# Reading a nanobody interface with an anti-sigma factor antagonist

The target is an anti-sigma factor antagonist from Actinoplanes, or possibly one domain of it.

Target sequence: MTTAPQWSAHVTEEGDTNTVALTGELDLLVADELTQLLITRLDRPGTVRVIADLTAVTFLDSAALGSLIVAYRHAQETGERFTLANPTRPVRRILDISGVYDILTDAA

The binding site spans helical residues from S62 to R73 and from R93 to I103, along with loop residues F59 to D61 and G99. The binder is a 118-residue nanobody that reaches this site mainly through two of its binding loops, CDR2 and CDR3.

Starting sequence: QVQLQESGGGLVQAGGSLRLSCAASGTISSFDLIGWYRQAPGKERELVAGIVLSLLEKYADSVKSRFTISRDNAKNTVYLQMNSLKPEDTAVYYCAAILDIDSDEPYWGQGTQVTVSS

Predicted starting complex, target first:
Amino acid sequence: MTTAPQWSAHVTEEGDTNTVALTGELDLLVADELTQLLITRLDRPGTVRVIADLTAVTFLDSAALGSLIVAYRHAQETGERFTLANPTRPVRRILDISGVYDILTDAA
Amino acid sequence: QVQLQESGGGLVQAGGSLRLSCAASGTISSFDLIGWYRQAPGKERELVAGIVLSLLEKYADSVKSRFTISRDNAKNTVYLQMNSLKPEDTAVYYCAAILDIDSDEPYWGQGTQVTVSS
Repeated sequence: MTTAPQWSAHVTEEGDTNTVALTGELDLLVADELTQLLITRLDRPGTVRVIADLTAVTFLDSAALGSLIVAYRHAQETGERFTLANPTRPVRRILDISGVYDILTDAA
Repeated sequence: QVQLQESGGGLVQAGGSLRLSCAASGTISSFDLIGWYRQAPGKERELVAGIVLSLLEKYADSVKSRFTISRDNAKNTVYLQMNSLKPEDTAVYYCAAILDIDSDEPYWGQGTQVTVSS
């Protein structure tokens, strides 16, 4: 390995809440893996809520946004909560342009 | 270039219904965003309803449960079913689309007037 990975994830489980701290650039190249990671956390027995912590996410494109929306829809279908936390300024801009900031940060 | 053409506006009494249509000159399933905005006299244009990435429908709080966005991909048409109309729904309604949110290049229709009388 010659460089740091494009992205990484660190999962912290605390009771019925799983926090997935995401790092790096989230785009088409990682969208499928990101989706599977989030669905896996949502499907974990005893899970009520999954939080994607975006503090360290420096880039988000439409394909990766699609992965977050798929996780959100999955949570709605299973009666769980999926929310985003701490979007950086560039990520916030994409959430605002797409008009899903409120839904994904305050999902009910 | 994407061209959007609205139709279905008109005058309706409060409590009535209208269905707006937006015909697109492209394949609407490939648009990252497509939906409806409205602008009342003296007010800013506001989002009414939208379809995001073909994955999620969103609505303004003021129209939730009364309005329904839908699409017919075969006809390249997006609809807004407006029920239980109120005088405060009076506005010009615009169809709007973004092909690719990464490029942020919006397209707008010409608008269609909806007038709700008491």

Numbering runs sequentially along each chain, without an antibody scheme, and residues belong to the binder unless marked as the target's. All structures and binding effects here are computed, not measured. Each design is compared with the parent sequence, the best one so far.

## L55W and D102H

L55W in CDR2 with D102H in CDR3: keep or toss, binding-wise?

Result: Toss; predicted binding worsens greatly.

In the parent sequence, L55 rests against target G66, I69 and V70, while D102 hydrogen-bonds to target S62. The new design cannot be placed reliably on the target. Tryptophan may be too bulky here, but either substitution could be responsible.

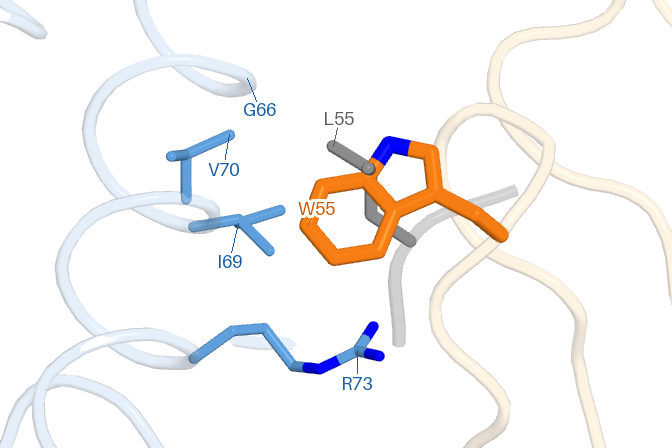
L55W beside target G66, I69, V70 and R73, with the old side chain gray, the new one orange and target residues blue. Throughout, dashed lines are the polar contacts of just the one model drawn; the discussion ignores those that don't recur across predictions.

## L55T and D100N

Does the L55T, D100N design show enhanced affinity over the parent sequence?

Result: No, predicted affinity is diminished.

T55 retains the backbone hydrogen bond to target R73 but loses leucine's contacts with target G66, I69 and V70. CDR3 position 100 only grazes target S62 either way. The shorter, more polar threonine is the likelier cause, despite new nonpolar contacts from L56 and I101.

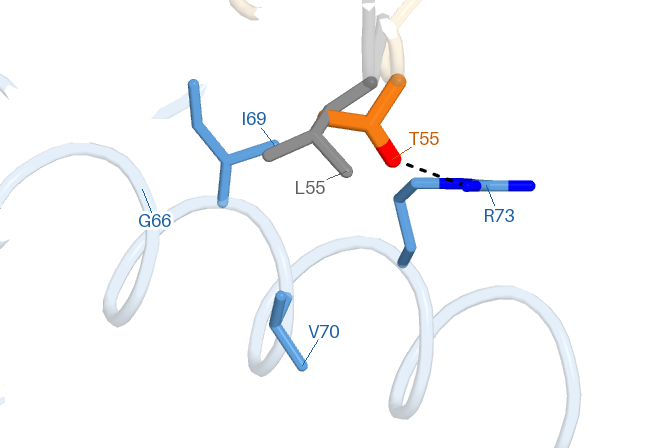
L55T with target G66, I69, V70 and R73.

## L56V and D102E

How do L56V and D102E rate as modifications to binding?

Result: Harmful, the model predicts.

In CDR2, V56 trades leucine's contacts with target Y72 and I103 for target I69. E102 keeps a negative charge beside the acidic target D61 and loses a hydrogen bond to target S62, retaining the one to its backbone. Either change could contribute.

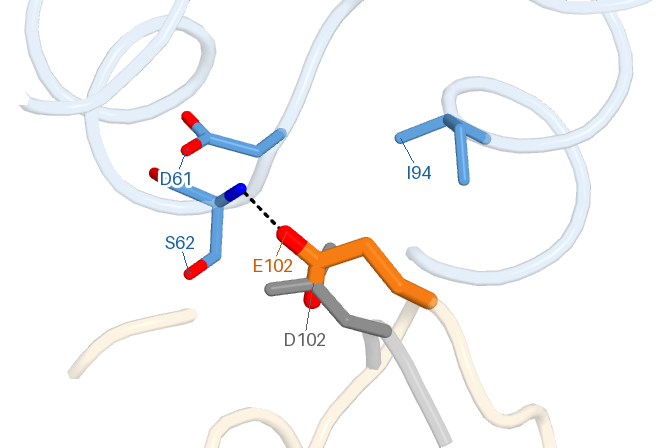
D102E with target D61, S62 and I94.

## K58V

Is the K58V design likely to gain or lose affinity for the target?

Result: It is predicted to gain affinity, and becomes the parent sequence.

In CDR2, K58 hydrogen-bonds to the backbone of target G99. Valine gives up that bond but stays against this glycine and reaches target I103, so a compact nonpolar group seems to suit the spot. V52 also gains target I69 and S98, and L53 gains target S62, while L33 leaves target S98.

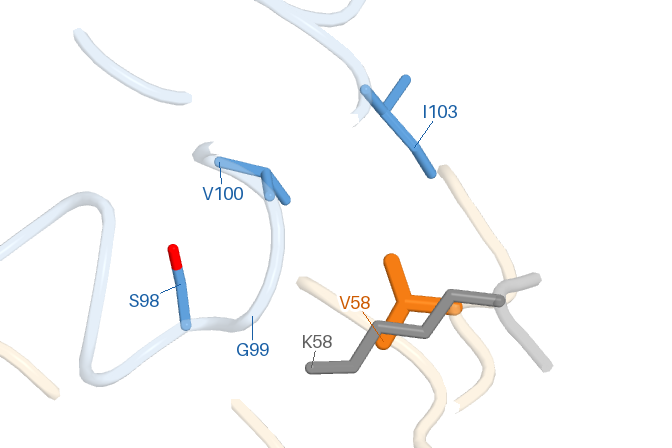
K58V with target S98, G99, V100 and I103.

## I101Q

Should we keep or toss I101Q?

Result: Toss; modelled binding is much weaker.

In CDR3, I101 lies against target S62, I97 and S98. Glutamine instead meets target D61 and hydrogen-bonds to the backbone of target S62. That bond apparently cannot repay the loss of nonpolar contact around target I97.

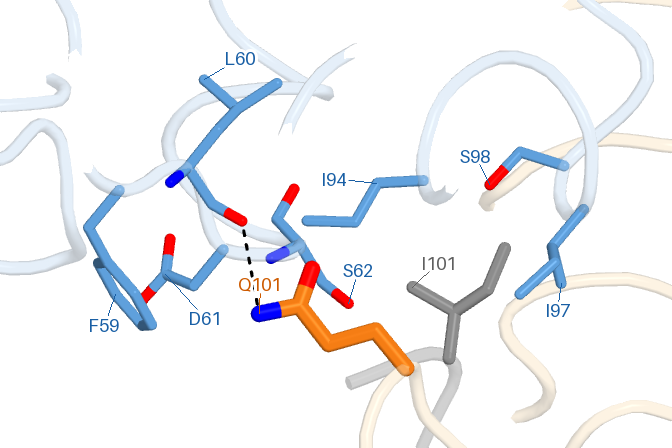
I101Q with target F59, D61, S62, I94, I97 and S98.

## L56Y and D102H

Do L56Y and D102H enhance affinity over the parent sequence?

Result: No, computed affinity falls.

Y56 keeps target Y72 but exchanges target I69 for I103, which V58 stops touching. H102 removes the like-charge pairing with target D61 and meets target F59. That relief looks helpful, so tyrosine may be unsettling CDR2, but the two effects are not separated.

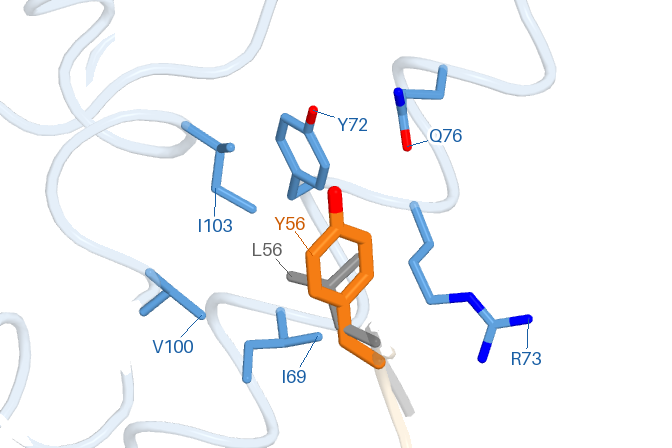
L56Y with target I69, Y72, R73, V100 and I103.

## D102L and S103E

How would you rate D102L with S103E for binding?

Result: Beneficial, by prediction. Both pass into the parent sequence.

Leucine replaces the acid beside target D61 and nestles against target F59, D61 and I94. Its CDR3 neighbor at 103 makes no lasting contact as serine or glutamate. Swapping repulsion for hydrophobic contact plausibly explains the gain, although S103E may contribute indirectly.

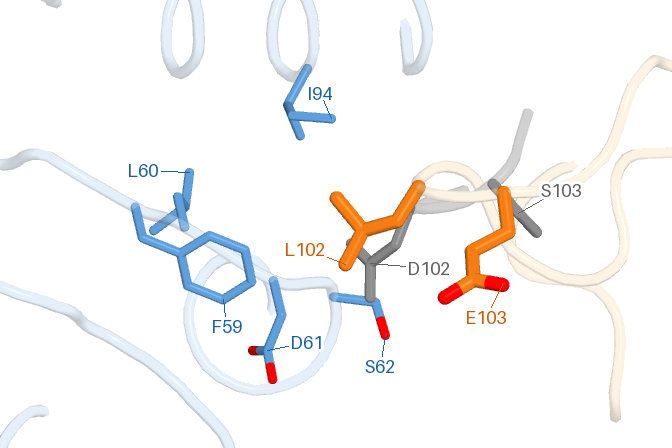
D102L and S103E with target F59, D61, S62 and I94.

## I98W

Would I98W gain or lose affinity?

Result: Likely neither; predicted affinity holds, and the parent sequence stays.

In CDR3, I98 only brushes target I97. Tryptophan makes fuller contact, and L33 joins it there. However, I101 loses target I97 and L56 loses target Y72, so the gains and losses may cancel.

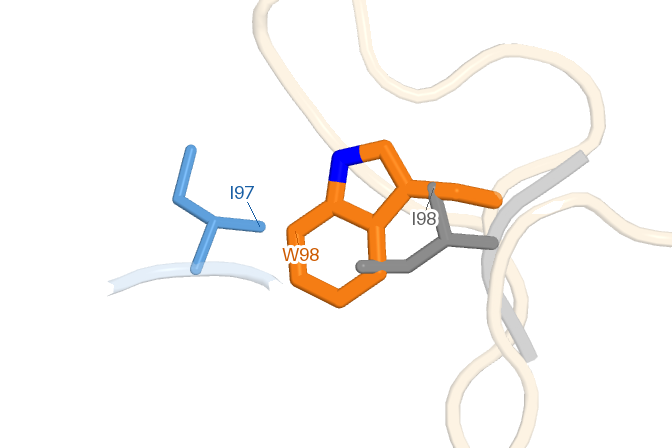
I98W with target I97.

## L53Y and I101L

L53Y with I101L: keep or toss?

Result: Toss; binding is predicted to worsen sharply.

In CDR2, L53 touches target S62 and L65. Tyrosine adds target G66, I69 and a hydrogen bond to the target S62 backbone, but V52 loses target I69 and L55 loses target G66. L101 exchanges isoleucine's target S62, I94 and I97 for S98. The ring may displace its neighbors, though neither substitution is tested alone.

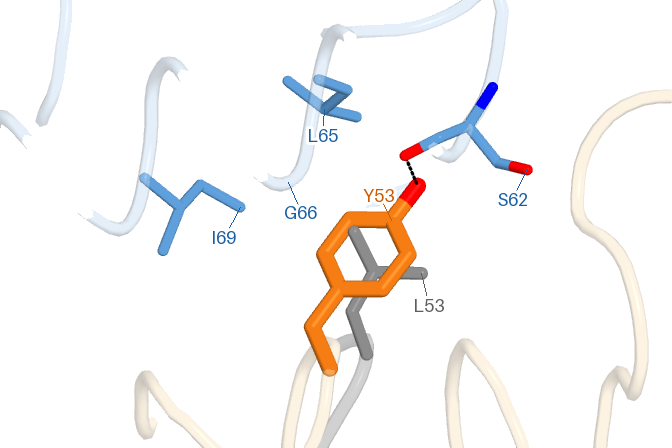
L53Y with target S62, L65, G66 and I69.

## V52W and L56Y

Does the V52W, L56Y design bind more tightly than the parent sequence?

Result: No, its predicted affinity is greatly diminished.

In CDR2, V52 fits against target I69, S98 and V100. Tryptophan loses target V100 and reaches target S62 and L65, while Y56 moves from target I69 and Y72 to G66 and V70. The binder shifts, and L53 and L55 lose helix contacts. Two large rings probably crowd this surface, outweighing a new salt bridge from E105 to target R93.

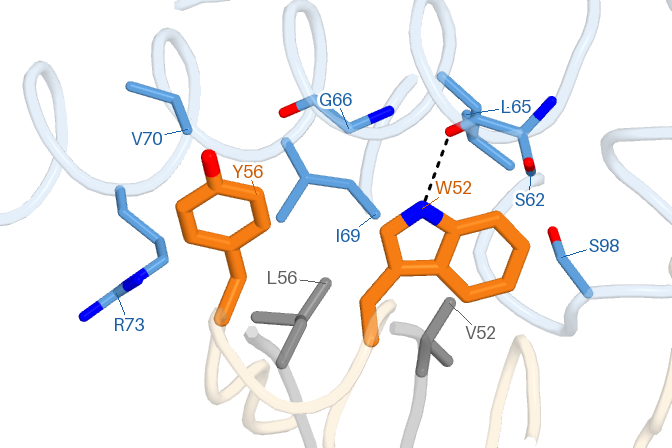
V52W and L56Y with target S62, L65, G66, I69, V70 and S98.

## V52I and I98V

How do V52I and I98V rate for binding?

Result: Very harmful, according to the prediction.

I52 keeps valine's partners, target I69, S98 and V100, and position 98 still only skims target I97. V58 loses target G99, while L33 gains target S98. These small differences do not explain so large a drop.

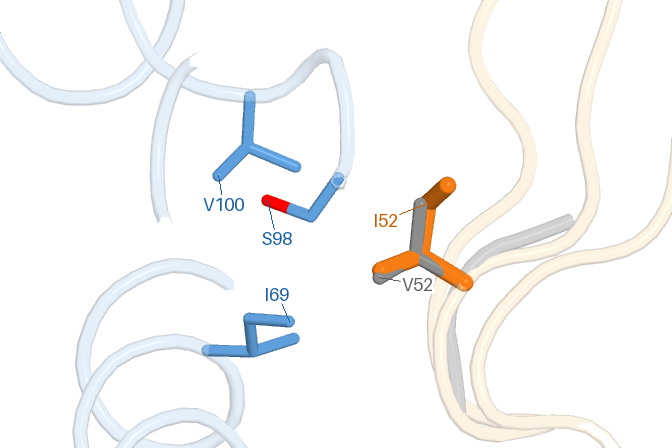
V52I with target I69, S98 and V100.

## L55I

Is L55I likely to raise or lower affinity?

Result: It is expected to lower affinity.

Isoleucine keeps target I69 and makes a backbone hydrogen bond to target R73, but loses target G66. Glycine has no side chain, leaving a hollow on the helix that leucine's branched tip may fill better. Shape seems to matter even between isomers.

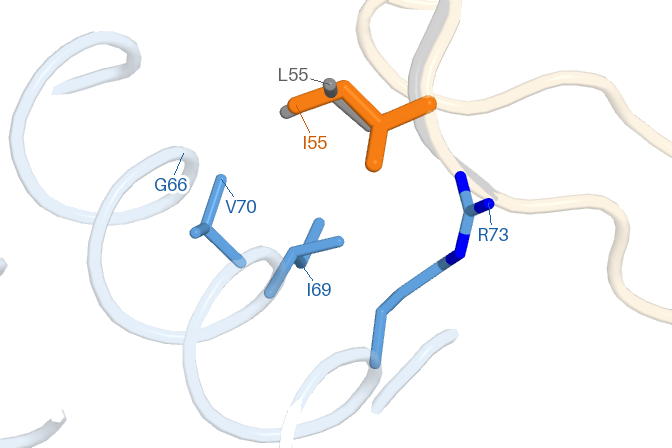
L55I with target G66, I69, V70 and R73.

## I101L and E105R

Do we keep or toss I101L with E105R?

Result: Keep; predicted binding improves, and both join the parent sequence.

L101 retains target I94 and I97 and swaps target S62 for S98. CDR3 position 105 has no stable contact before or after, but D104 regains a salt bridge to target R93 and contact with target I97. Either substitution could drive the gain. Leucine is evidently acceptable at 101, which casts more suspicion on L53Y in the earlier pairing.

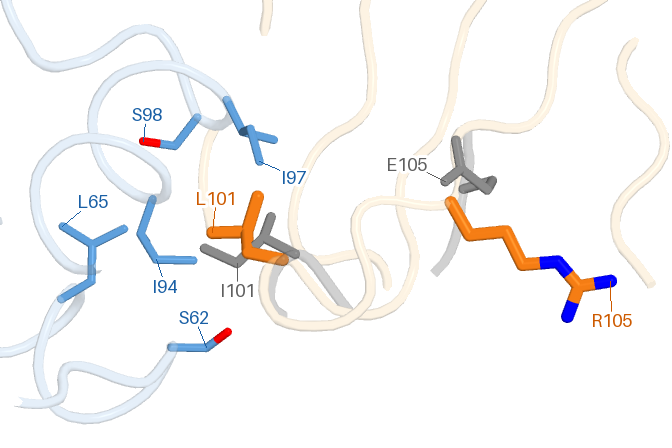
I101L and E105R with target S62, I94, I97 and S98.

## L101A

Does L101A show enhanced affinity?

Result: No, modelled affinity drops steeply.

Alanine still touches target I94 and I97 but loses target S98, and L53 loses target S62. I98 moves against target I97, yet a methyl group probably leaves too much of leucine's space empty. Being nonpolar does not seem to be enough here.

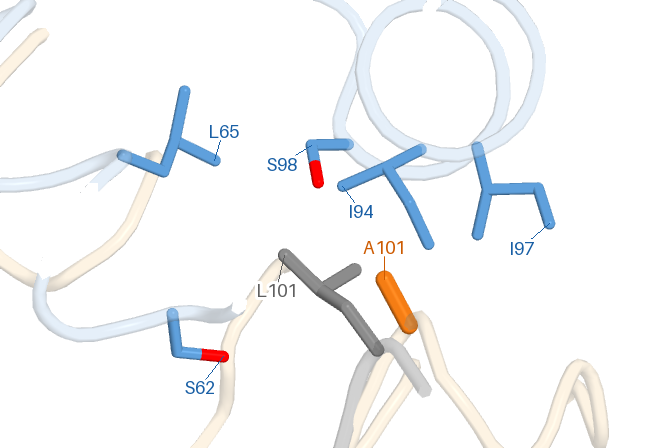
L101A with target S62, I94, I97 and S98.

## L55G and E57W

What rating do L55G and E57W earn for binding?

Result: Strongly harmful, the computation suggests.

G55 loses target G66 and I69, leaving a backbone hydrogen bond to target R73. In place of a glutamate that grazes target I103, W57 makes only glancing contact with target R73 and I103. Removing leucine, and perhaps loosening CDR2, is the more plausible cause.

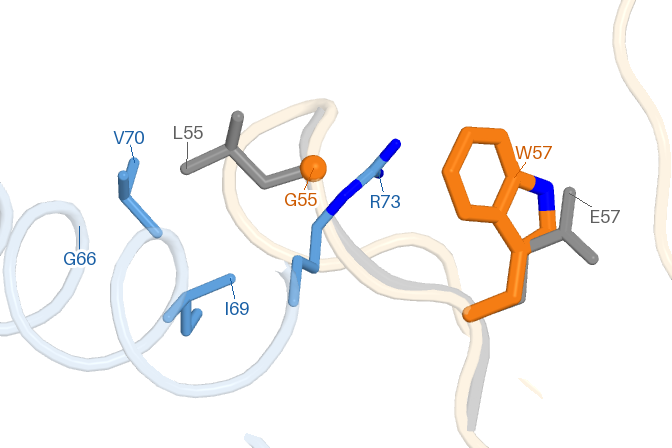
L55G and E57W with target G66, I69, V70 and R73.

## L56V

Does L56V alone stand to gain or lose affinity?

Result: Neither; computed affinity is about the same, and the parent sequence keeps L56.

Valine preserves contact with target I69 and Y72 and adds target R73, while V58 loses target I103. This tolerance suggests that D102E hurt the earlier pair, though the parent sequence has since changed.

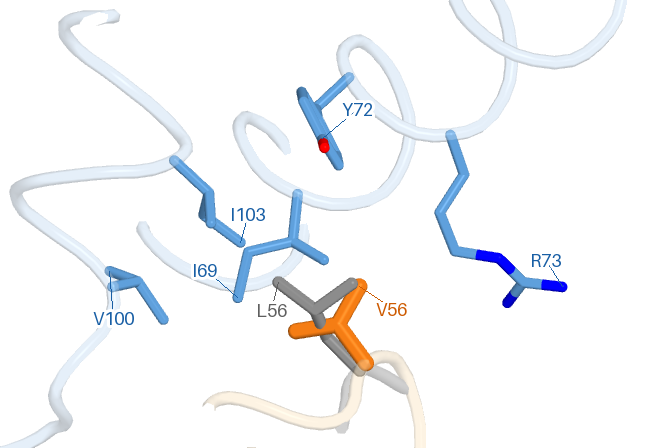
L56V with target I69, Y72, R73, V100 and I103.

## L53F and L55N

L53F with L55N: keep or toss?

Result: Toss; expected binding is far weaker.

These leucines cover target S62, L65, G66 and I69 in the parent sequence. With a ring at 53 and a polar amide at 55, no dependable binding arrangement emerges. Both substitutions resemble earlier unfavorable ones, but their shares are unknown.

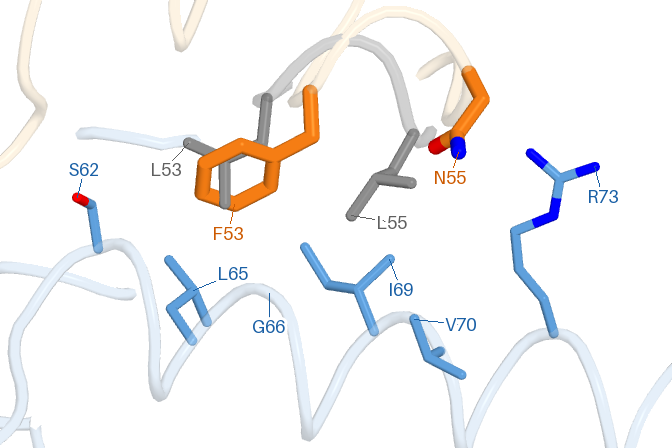
L53F and L55N with target S62, L65, G66 and I69.

## D32L and L101I

Is affinity enhanced by D32L and L101I?

Result: No, it is predicted to decline.

In CDR1, L32 gives up aspartate's hydrogen bond to target S62 and occupies target I97 and S98. I101 leaves those same residues, keeping target I94 and meeting target D61, while L102 loses target F59 and D61. The pair appears to disturb the fit of CDR3.

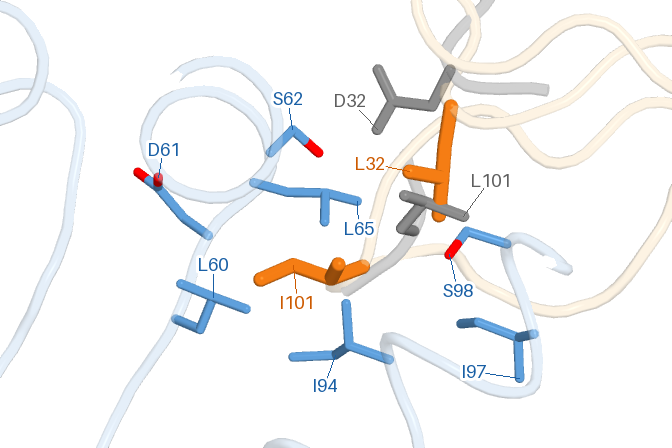
L101I and D32L with target D61, S62, I94, I97 and S98.

## L33V and V52H

How should L33V and V52H be rated for binding?

Result: Severely harmful, as modelled.

L33 in CDR1 has only light contact with target I97 and S98, whereas V52 sits against target I69, S98 and V100. The design yields no trustworthy placement. A larger, polar histidine at 52 is the stronger suspect, though L33V may contribute.

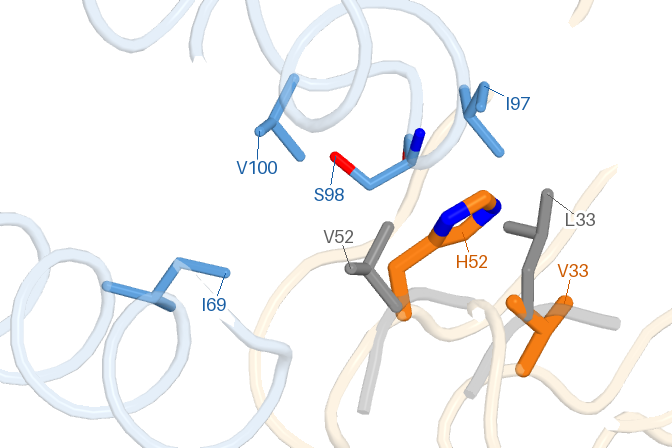
V52H and L33V with target I69, I97, S98 and V100.

## What this target wants from a binder

The best design carries K58V, I101L, D102L, S103E and E105R. Its predicted binding is far better than the starting sequence's, and its interface is modelled with confidence.

Final sequence: QVQLQESGGGLVQAGGSLRLSCAASGTISSFDLIGWYRQAPGKERELVAGIVLSLLEVYADSVKSRFTISRDNAKNTVYLQMNSLKPEDTAVYYCAAILDLLEDRPYWGQGTQVTVSS

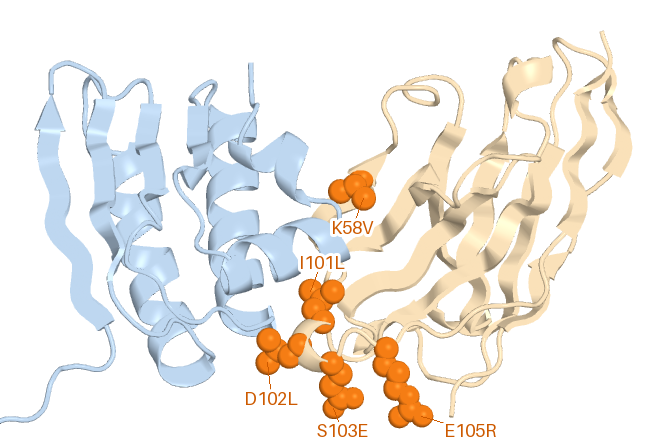
The final complex, with the target pale blue, the binder pale orange and side chains that differ from the start as orange spheres.

The predictions favor closely fitted aliphatic side chains in CDR2: V52 against target I69, S98 and V100, L53 against target S62 and L65, L55 over target G66 and I69, and V58 against target I103. Position 56 accepts leucine or valine beside target I69 and Y72.

In CDR3, they favor a full-sized nonpolar residue at 101, with leucine covering target I94, I97 and S98, and another leucine at 102 against target F59, D61 and I94. Polar support comes from D32 bonding to target S62 and D104 pairing with target R93. E103 and R105 have no established role of their own.

The predictions argue against an acid beside target D61, a tiny or polar residue at 55 or 101, and even isoleucine at 55. Rings at 52, 53, 55 and 56 also fare poorly, although each is tried only alongside another substitution.